The site on this DUF4062 domain-containing protein from Clostridia poses a mixed chemical problem. Its aromatic and aliphatic side chains invite burial, but they lie among lysines, glutamates and backbone groups that need polar partners when water is displaced. No binding was measured, and every structure and outcome here comes from computation.

The target sequence was: MPKRITVYDVLISCPSDVGEYIDSIKRGVYRFNSTHGEYRGIILRTKYWKDDSFAQSGGKAQELLNQQIVETSDLAIAVFWTKFGEPTAHFASGTEEEIETMILKGKQVFLYFLDKPVSPSMMNSREYKKIANFKKKYRDKGIYSIVKDERELESRIEDGLIRYFFA

The starting binder, an 89-residue protein with three helices, was: SDEELRELIFFLFQVLLFLARNLRQRKQQPDTPENIRARRQLREEIKEVIEIMRKLIAREKPSSEEERKFNKWLYRIASKIEKKVRAQQ

Backbone model:
Amino acid sequence: MPKRITVYDVLISCPSDVGEYIDSIKRGVYRFNSTHGEYRGIILRTKYWKDDSFAQSGGKAQELLNQQIVETSDLAIAVFWTKFGEPTAHFASGTEEEIETMILKGKQVFLYFLDKPVSPSMMNSREYKKIANFKKKYRDKGIYSIVKDERELESRIEDGLIRYFFA
Amino acid sequence: SDEELRELIFFLFQVLLFLARNLRQRKQQPDTPENIRARRQLREEIKEVIEIMRKLIAREKPSSEEERKFNKWLYRIASKIEKKVRAQQ
Repeated sequence: MPKRITVYDVLISCPSDVGEYIDSIKRGVYRFNSTHGEYRGIILRTKYWKDDSFAQSGGKAQELLNQQIVETSDLAIAVFWTKFGEPTAHFASGTEEEIETMILKGKQVFLYFLDKPVSPSMMNSREYKKIANFKKKYRDKGIYSIVKDERELESRIEDGLIRYFFA
Repeated sequence: SDEELRELIFFLFQVLLFLARNLRQRKQQPDTPENIRARRQLREEIKEVIEIMRKLIAREKPSSEEERKFNKWLYRIASKIEKKVRAQQ
């Protein structure tokens, strides 16, 4: 008997100058498929957006392609910071609008920052106490996604997909 | 430091997105008293998170144009979410 499989399209939003992150994202998604998704009738299919040089060329055909990718994607994985603490080129090219559109449509967007770990040193403000309460309240929801390298990115993506689909 | 502020702002933004998605999901469910209370609680937490995010963004001193654009982007999304939450009243 043939089986019914739900296919989800996952937009990868990561500039080409950090191509090793793209491979790590794909591996995380495909590990999810093989270890969890297939047994539960789910297959995630990645859709990669072309690099910054392609997006910077613009044009009408490019704009229509971007719209089709956003409209046909069910969720997104986006990397916004390099491991040197700098924003990716998303904001130089203006492609951040696609991710904004998905967020506002209520689609799941996993946001990752690749950065060096930092320890918070600020302590005695009302705002920091509220933030600490939010961290305590939501620590088991897999919300924060600051990762130190490509290997951790792969692992966190797989784990985040498991929590999103099966928690 | 500015690195610490950026990490906290990003964490709060992720909490905001989680809350906004949960509110959207609950709006698609029947209006039981439990669901109405849960939606009210989510709306209040969303407003609180946005308020804190805006205060932290105002304290940050961006060192690059990309950081300024990132902060403007976060602020814009938070504002659009706030508008949607207010329109539901």

Each variant below carried several swaps in the binder and was compared with the working design, the best found up to that point.

Swapping Arg6 to Tyr, Leu8 to Phe and Leu12 to Met left the expected binding about the same. All three sat in the first helix. Phe8 kept leucine's contacts with the target's Tyr128 and Ile131 and added Lys135, while Tyr6 and Met12 also reached more of the target. Polar contacts were lost elsewhere, perhaps offsetting the added packing, and the starting design was retained.

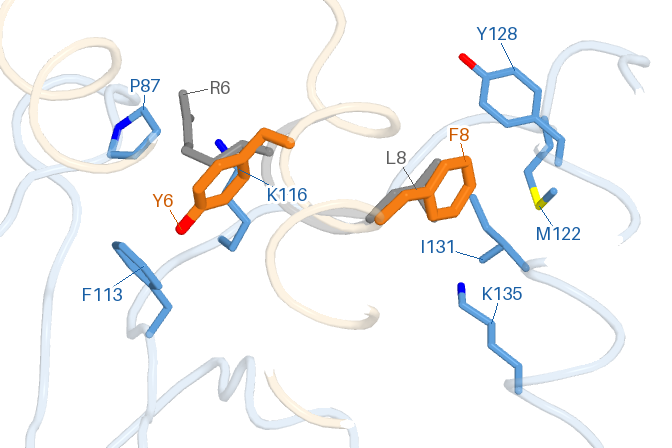
Leu8 to Phe and Arg6 to Tyr near the target's Phe113, Tyr128 and Ile131, with old side chains gray, new ones orange and target residues blue. Only one of the repeated predictions is pictured each time, with dashes for its possible hydrogen bonds; the description keeps to bonds found in a majority of the models.

With Leu8 to Met, Phe10 to Gln and Lys69 to Arg, the protein was expected to be a stronger binder. Met8 preserved the packing on the target's Tyr128 and Ile131, while Gln10 kept only Phe113 of its predecessor's three partners. In the third helix, Arg69 formed a salt bridge to the target's Glu96, where lysine had made no steady contact. New charge pairing may have helped, although no swap was tested alone. This became the working design.

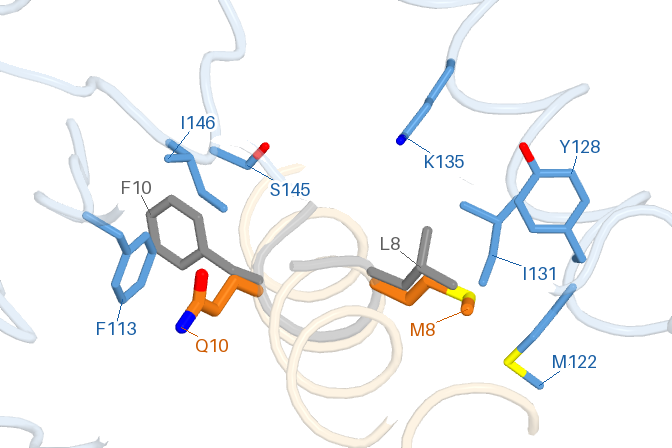
Phe10 to Gln and Leu8 to Met beside the target's Phe113, Tyr128 and Ile131.

Glu3 to Ile, Arg21 to Glu and Arg69 to Gln gave a variant expected to bind far more weakly. Each swap gave up target contacts: Ile3 left Val118, Glu21 left Gln108 and Tyr164, and neutral Gln69 could not sustain the salt bridge to Glu96. The variant was dropped.

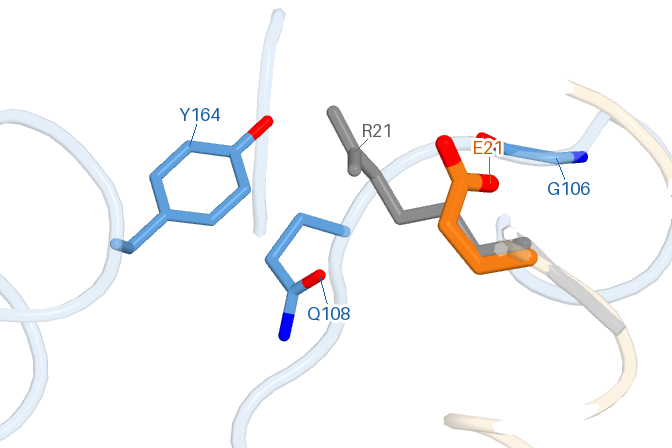
Arg21 to Glu near the target's Gly106, Gln108 and Tyr164.

A stronger binder was expected from Arg21 to His with Glu48 to Asn. Arginine had packed against the target's Gln108 and Tyr164. Histidine kept both, added Lys107, and hydrogen-bonded to Tyr164 and the backbone of Gly106, suggesting that its compact polar ring suited this loop. Position 48, in the second helix, only grazed the target before and after. Both swaps entered the working design.

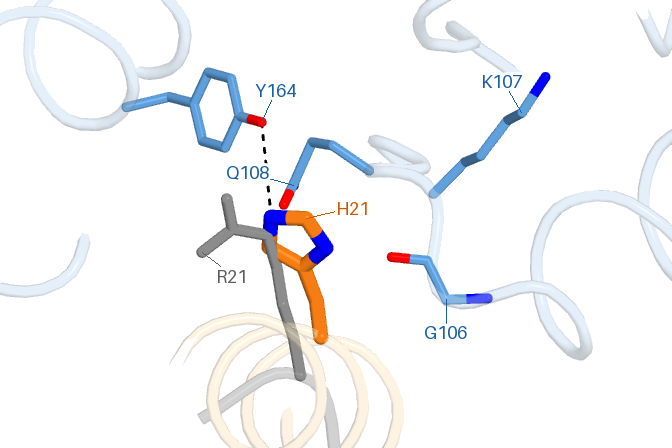
Arg21 to His among the target's Gly106, Lys107, Gln108 and Tyr164.

The combination of Phe11 to Asp, Arg24 to Asp and Glu66 to Thr was expected to be a much weaker binder. Phe11, in the first helix, had lain against the target's Phe134, Lys135 and Ile143. Aspartate gained a salt bridge to Lys135 but lost both hydrophobic partners, probably a poor exchange. Asp24 still touched the target's Gly106, and Thr66 met Pro87. None was kept.

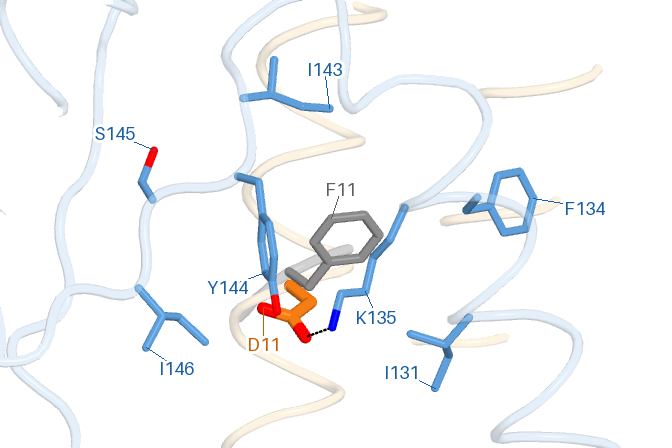
Phe11 to Asp beside the target's Phe134, Lys135 and Ile143.

For Ser1 to Pro, Glu3 to Asp and Phe11 to Val, expected binding fell sharply. Pro1 remained marginal, and Asp3 still touched the target's Val118. Val11 met the target's Ile131, Lys135 and Tyr144 but no longer Phe134 or Ile143, so a small hydrophobic group may not have replaced the ring. The working design stood.

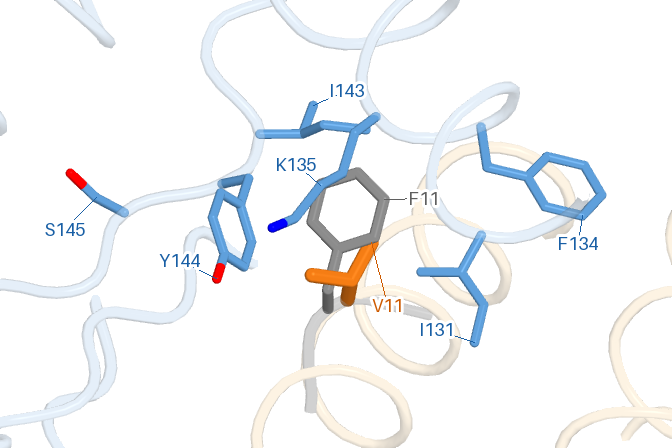
Phe11 to Val near the target's Ile131, Phe134, Lys135 and Tyr144.

Phe11 to Tyr, Ile52 to Ala and Lys80 to Leu produced what was expected to be a far weaker binder, and it was discarded. The complex could not be modelled reliably, leaving only the old contacts as clues. Tyrosine added a hydroxyl in largely nonpolar surroundings, alanine shortened a side chain resting on the target's Lys130 and Phe134, and leucine removed the charge paired with its Glu100.

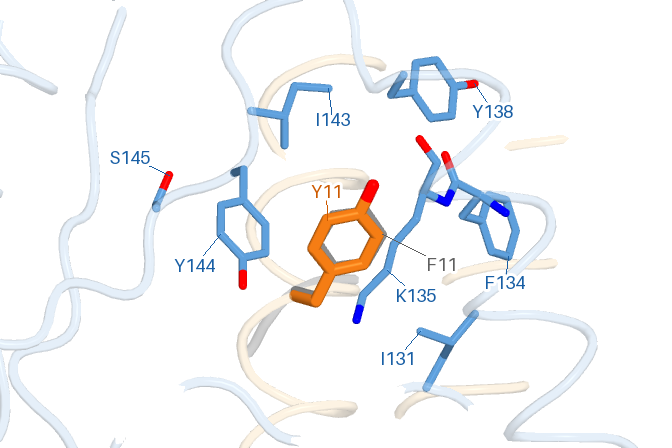
Phe11 to Tyr with the target's Phe134, Lys135 and Ile143.

Glu3 to His, Gln25 to Ala and Lys80 to Met together were expected to weaken binding greatly. His3 gained a hydrogen bond to the target's Asp115, and Ala25 lost only a glancing contact. Met80 kept lysine's packing on the target's Leu104 but lost the salt bridge to Glu100, a plausible cost of removing the charge. These swaps were set aside.

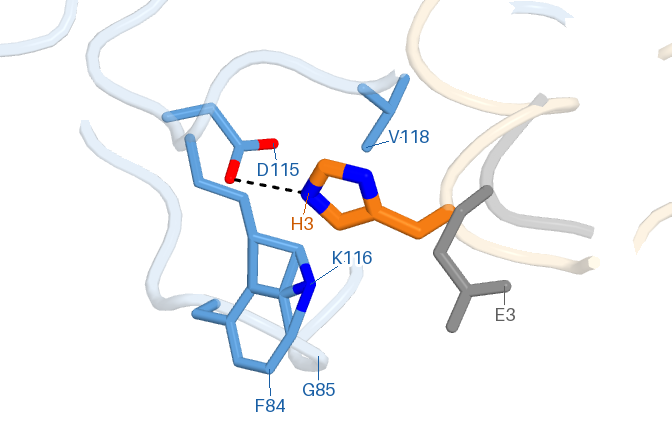
Glu3 to His near the target's Asp115, Lys116 and Val118.

The variant carrying Glu66 to Asp and Trp73 to Leu was expected to be a much weaker binder and was not adopted. Its placement on the target was uncertain. Glu66 had been peripheral, whereas Trp73 in the third helix had spanned the target's Phe80, Phe91, Ile99 and Glu100, a surface that leucine was probably too small to cover.

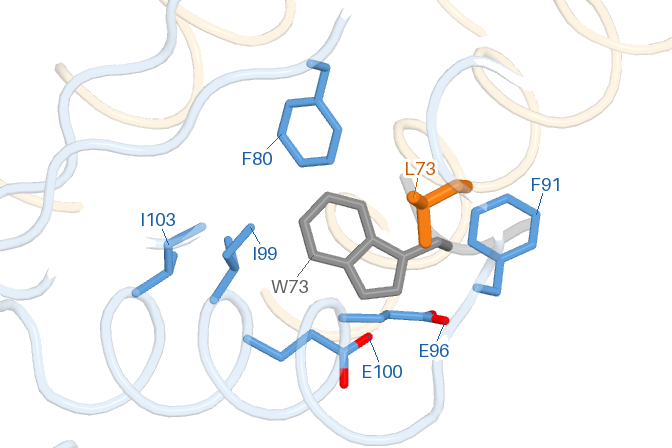
Trp73 to Leu among the target's Phe80, Phe91, Ile99 and Glu100.

Glu7 to Asp, Leu17 to Trp and Glu66 to Asp led to far weaker expected binding, with no dependable model of the complex. Glu7 had formed a salt bridge to the target's Lys135, which the shorter aspartate might not reach. Leu17 had fitted against the target's Ile103 and Leu111, where tryptophan may have been too bulky. Nothing was carried forward.

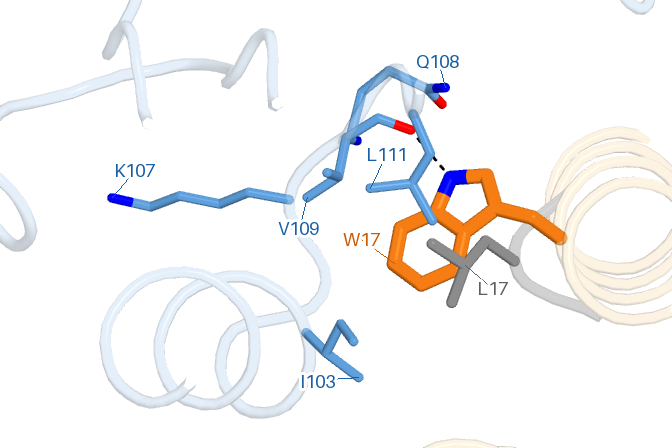
Leu17 to Trp beside the target's Ile103, Val109 and Leu111.

Phe18 to Tyr with Asn48 to Glu was expected to make a weaker binder. Tyr18 kept the same target partners, Tyr138, Lys141 and Ile143, and Glu48 gained a salt bridge to Lys130. Elsewhere, the binder's Leu12 and Ile52 slipped off the target's Phe134, though other contacts appeared. The contacts offered no clear explanation, and the variant was dropped.

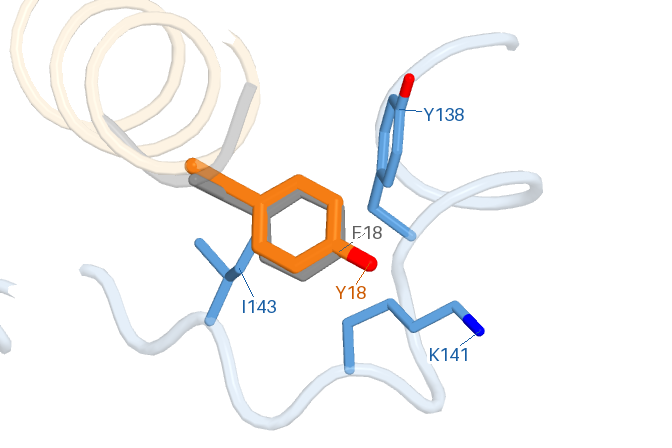
Phe18 to Tyr against the target's Tyr138, Lys141 and Ile143.

After Glu3 to Phe, Phe18 to Met and Leu19 to Glu, a far weaker binder was expected. No trustworthy binding position emerged. Phe18 and Leu19 had both rested on the target's Tyr138, so removing a ring and adding a charge there may have disrupted a shared hydrophobic patch. The working design was unchanged.

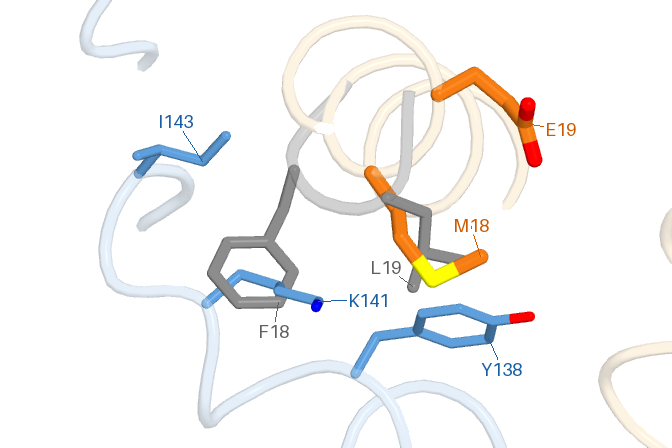
Phe18 to Met and Leu19 to Glu near the target's Tyr138, Lys141 and Ile143.

Ser63 to Tyr and Phe70 to Leu lowered expected binding strength considerably. Loop position 63 made no lasting target contact with either residue. In the third helix, Phe70 had touched the target's Phe80, Ala89 and Phe113, but leucine reached only Phe113. The binder's distant His21 also lost contacts, hinting at a wider shift. Neither swap was retained.

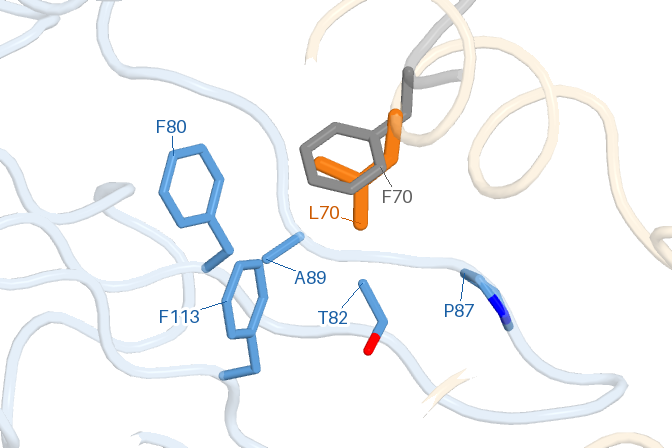
Phe70 to Leu among the target's Phe80, Ala89 and Phe113.

With Arg6 to Phe, Gln14 to Gly and His21 to Arg, the design was expected to be a much weaker binder. Phe6 traded the target's Pro87 for Thr82 and Lys116. Gly14 lost glutamine's hydrogen bond to the target's Tyr144 backbone, and glycine also tends to destabilize helices. Arg21 hydrogen-bonded to the target's Gln108 but gave up histidine's bonds to Gly106 and Tyr164. The variant was discarded.

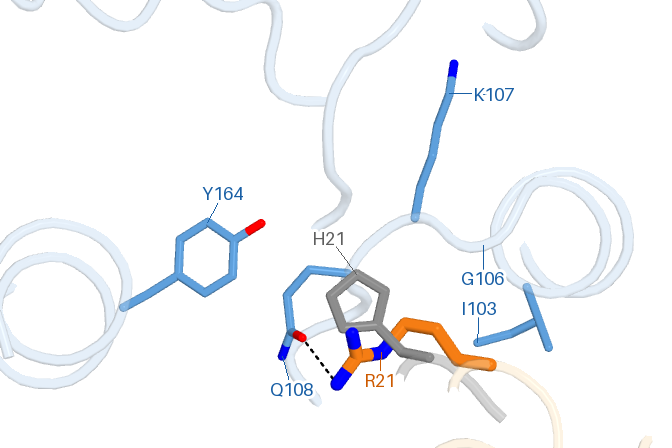
His21 to Arg near the target's Gly106, Gln108 and Tyr164.

Val15 to Leu, Glu45 to Asp and Ser63 to Glu yielded a design expected to bind more strongly. Valine had touched the target's Tyr138 and Ile143, whereas Leu15 packed on Phe134 and Tyr138, perhaps filling that aromatic patch better. In the second helix, Asp45 preserved the salt bridge to the target's Lys137 and the hydrogen bond to Tyr138. Glu63 made no steady contact. All three were kept.

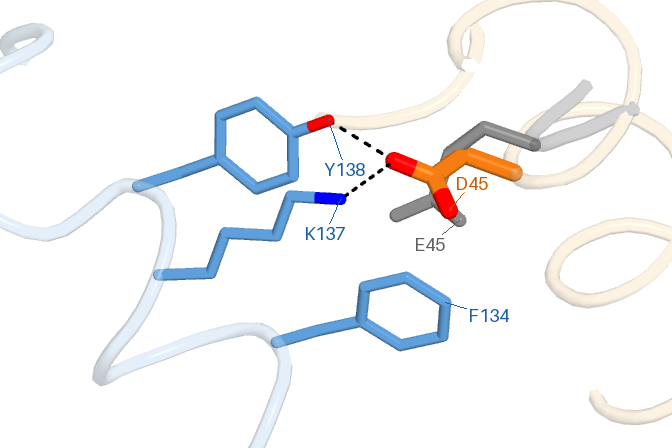
Glu45 to Asp beside the target's Phe134, Lys137 and Tyr138.

That variant was the best overall, expected to be a far stronger binder than the start, with a confidently modelled interface. Its sequence was: SDEELREMIQFLFQLLLFLAHNLRQRKQQPDTPENIRARRQLREDIKNVIEIMRKLIAREKPESEEERRFNKWLYRIASKIEKKVRAQQ

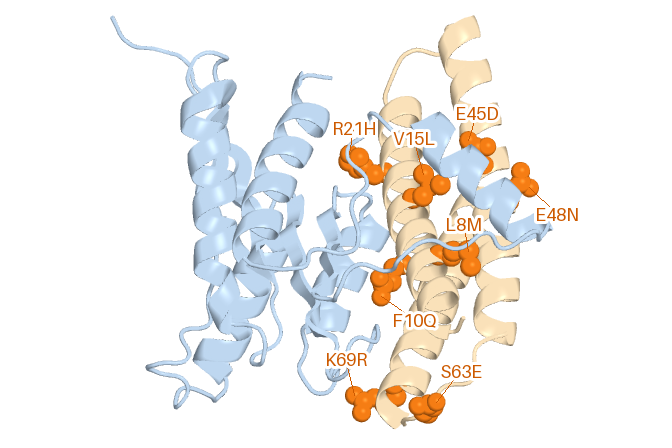
The whole final complex, with the target pale blue, the binder pale orange and side chains that differ from the start as orange spheres.

Because swaps came in groups, the lessons for single positions remained inferences. The predictions favored a hydrophobic first-helix face: binder Phe11, Leu15, Phe18 and Leu19 over the target's Phe134, Tyr138 and Ile143, with modestly sized Leu17 against Ile103 and Leu111. On the third helix, they favored the large rings of Phe70 and Trp73 near the target's Phe80 and Phe91.

Around this packing, they favored binder Gln14 and His21 for hydrogen bonds to the target's backbone, acids at binder positions 7 and 45 facing the target's Lys135 and Lys137, and binder Lys80 facing its Glu100. They argued against shrinking the aromatic anchors, putting charges on the hydrophobic face, crowding position 17, or accepting a new salt bridge at the cost of established packing.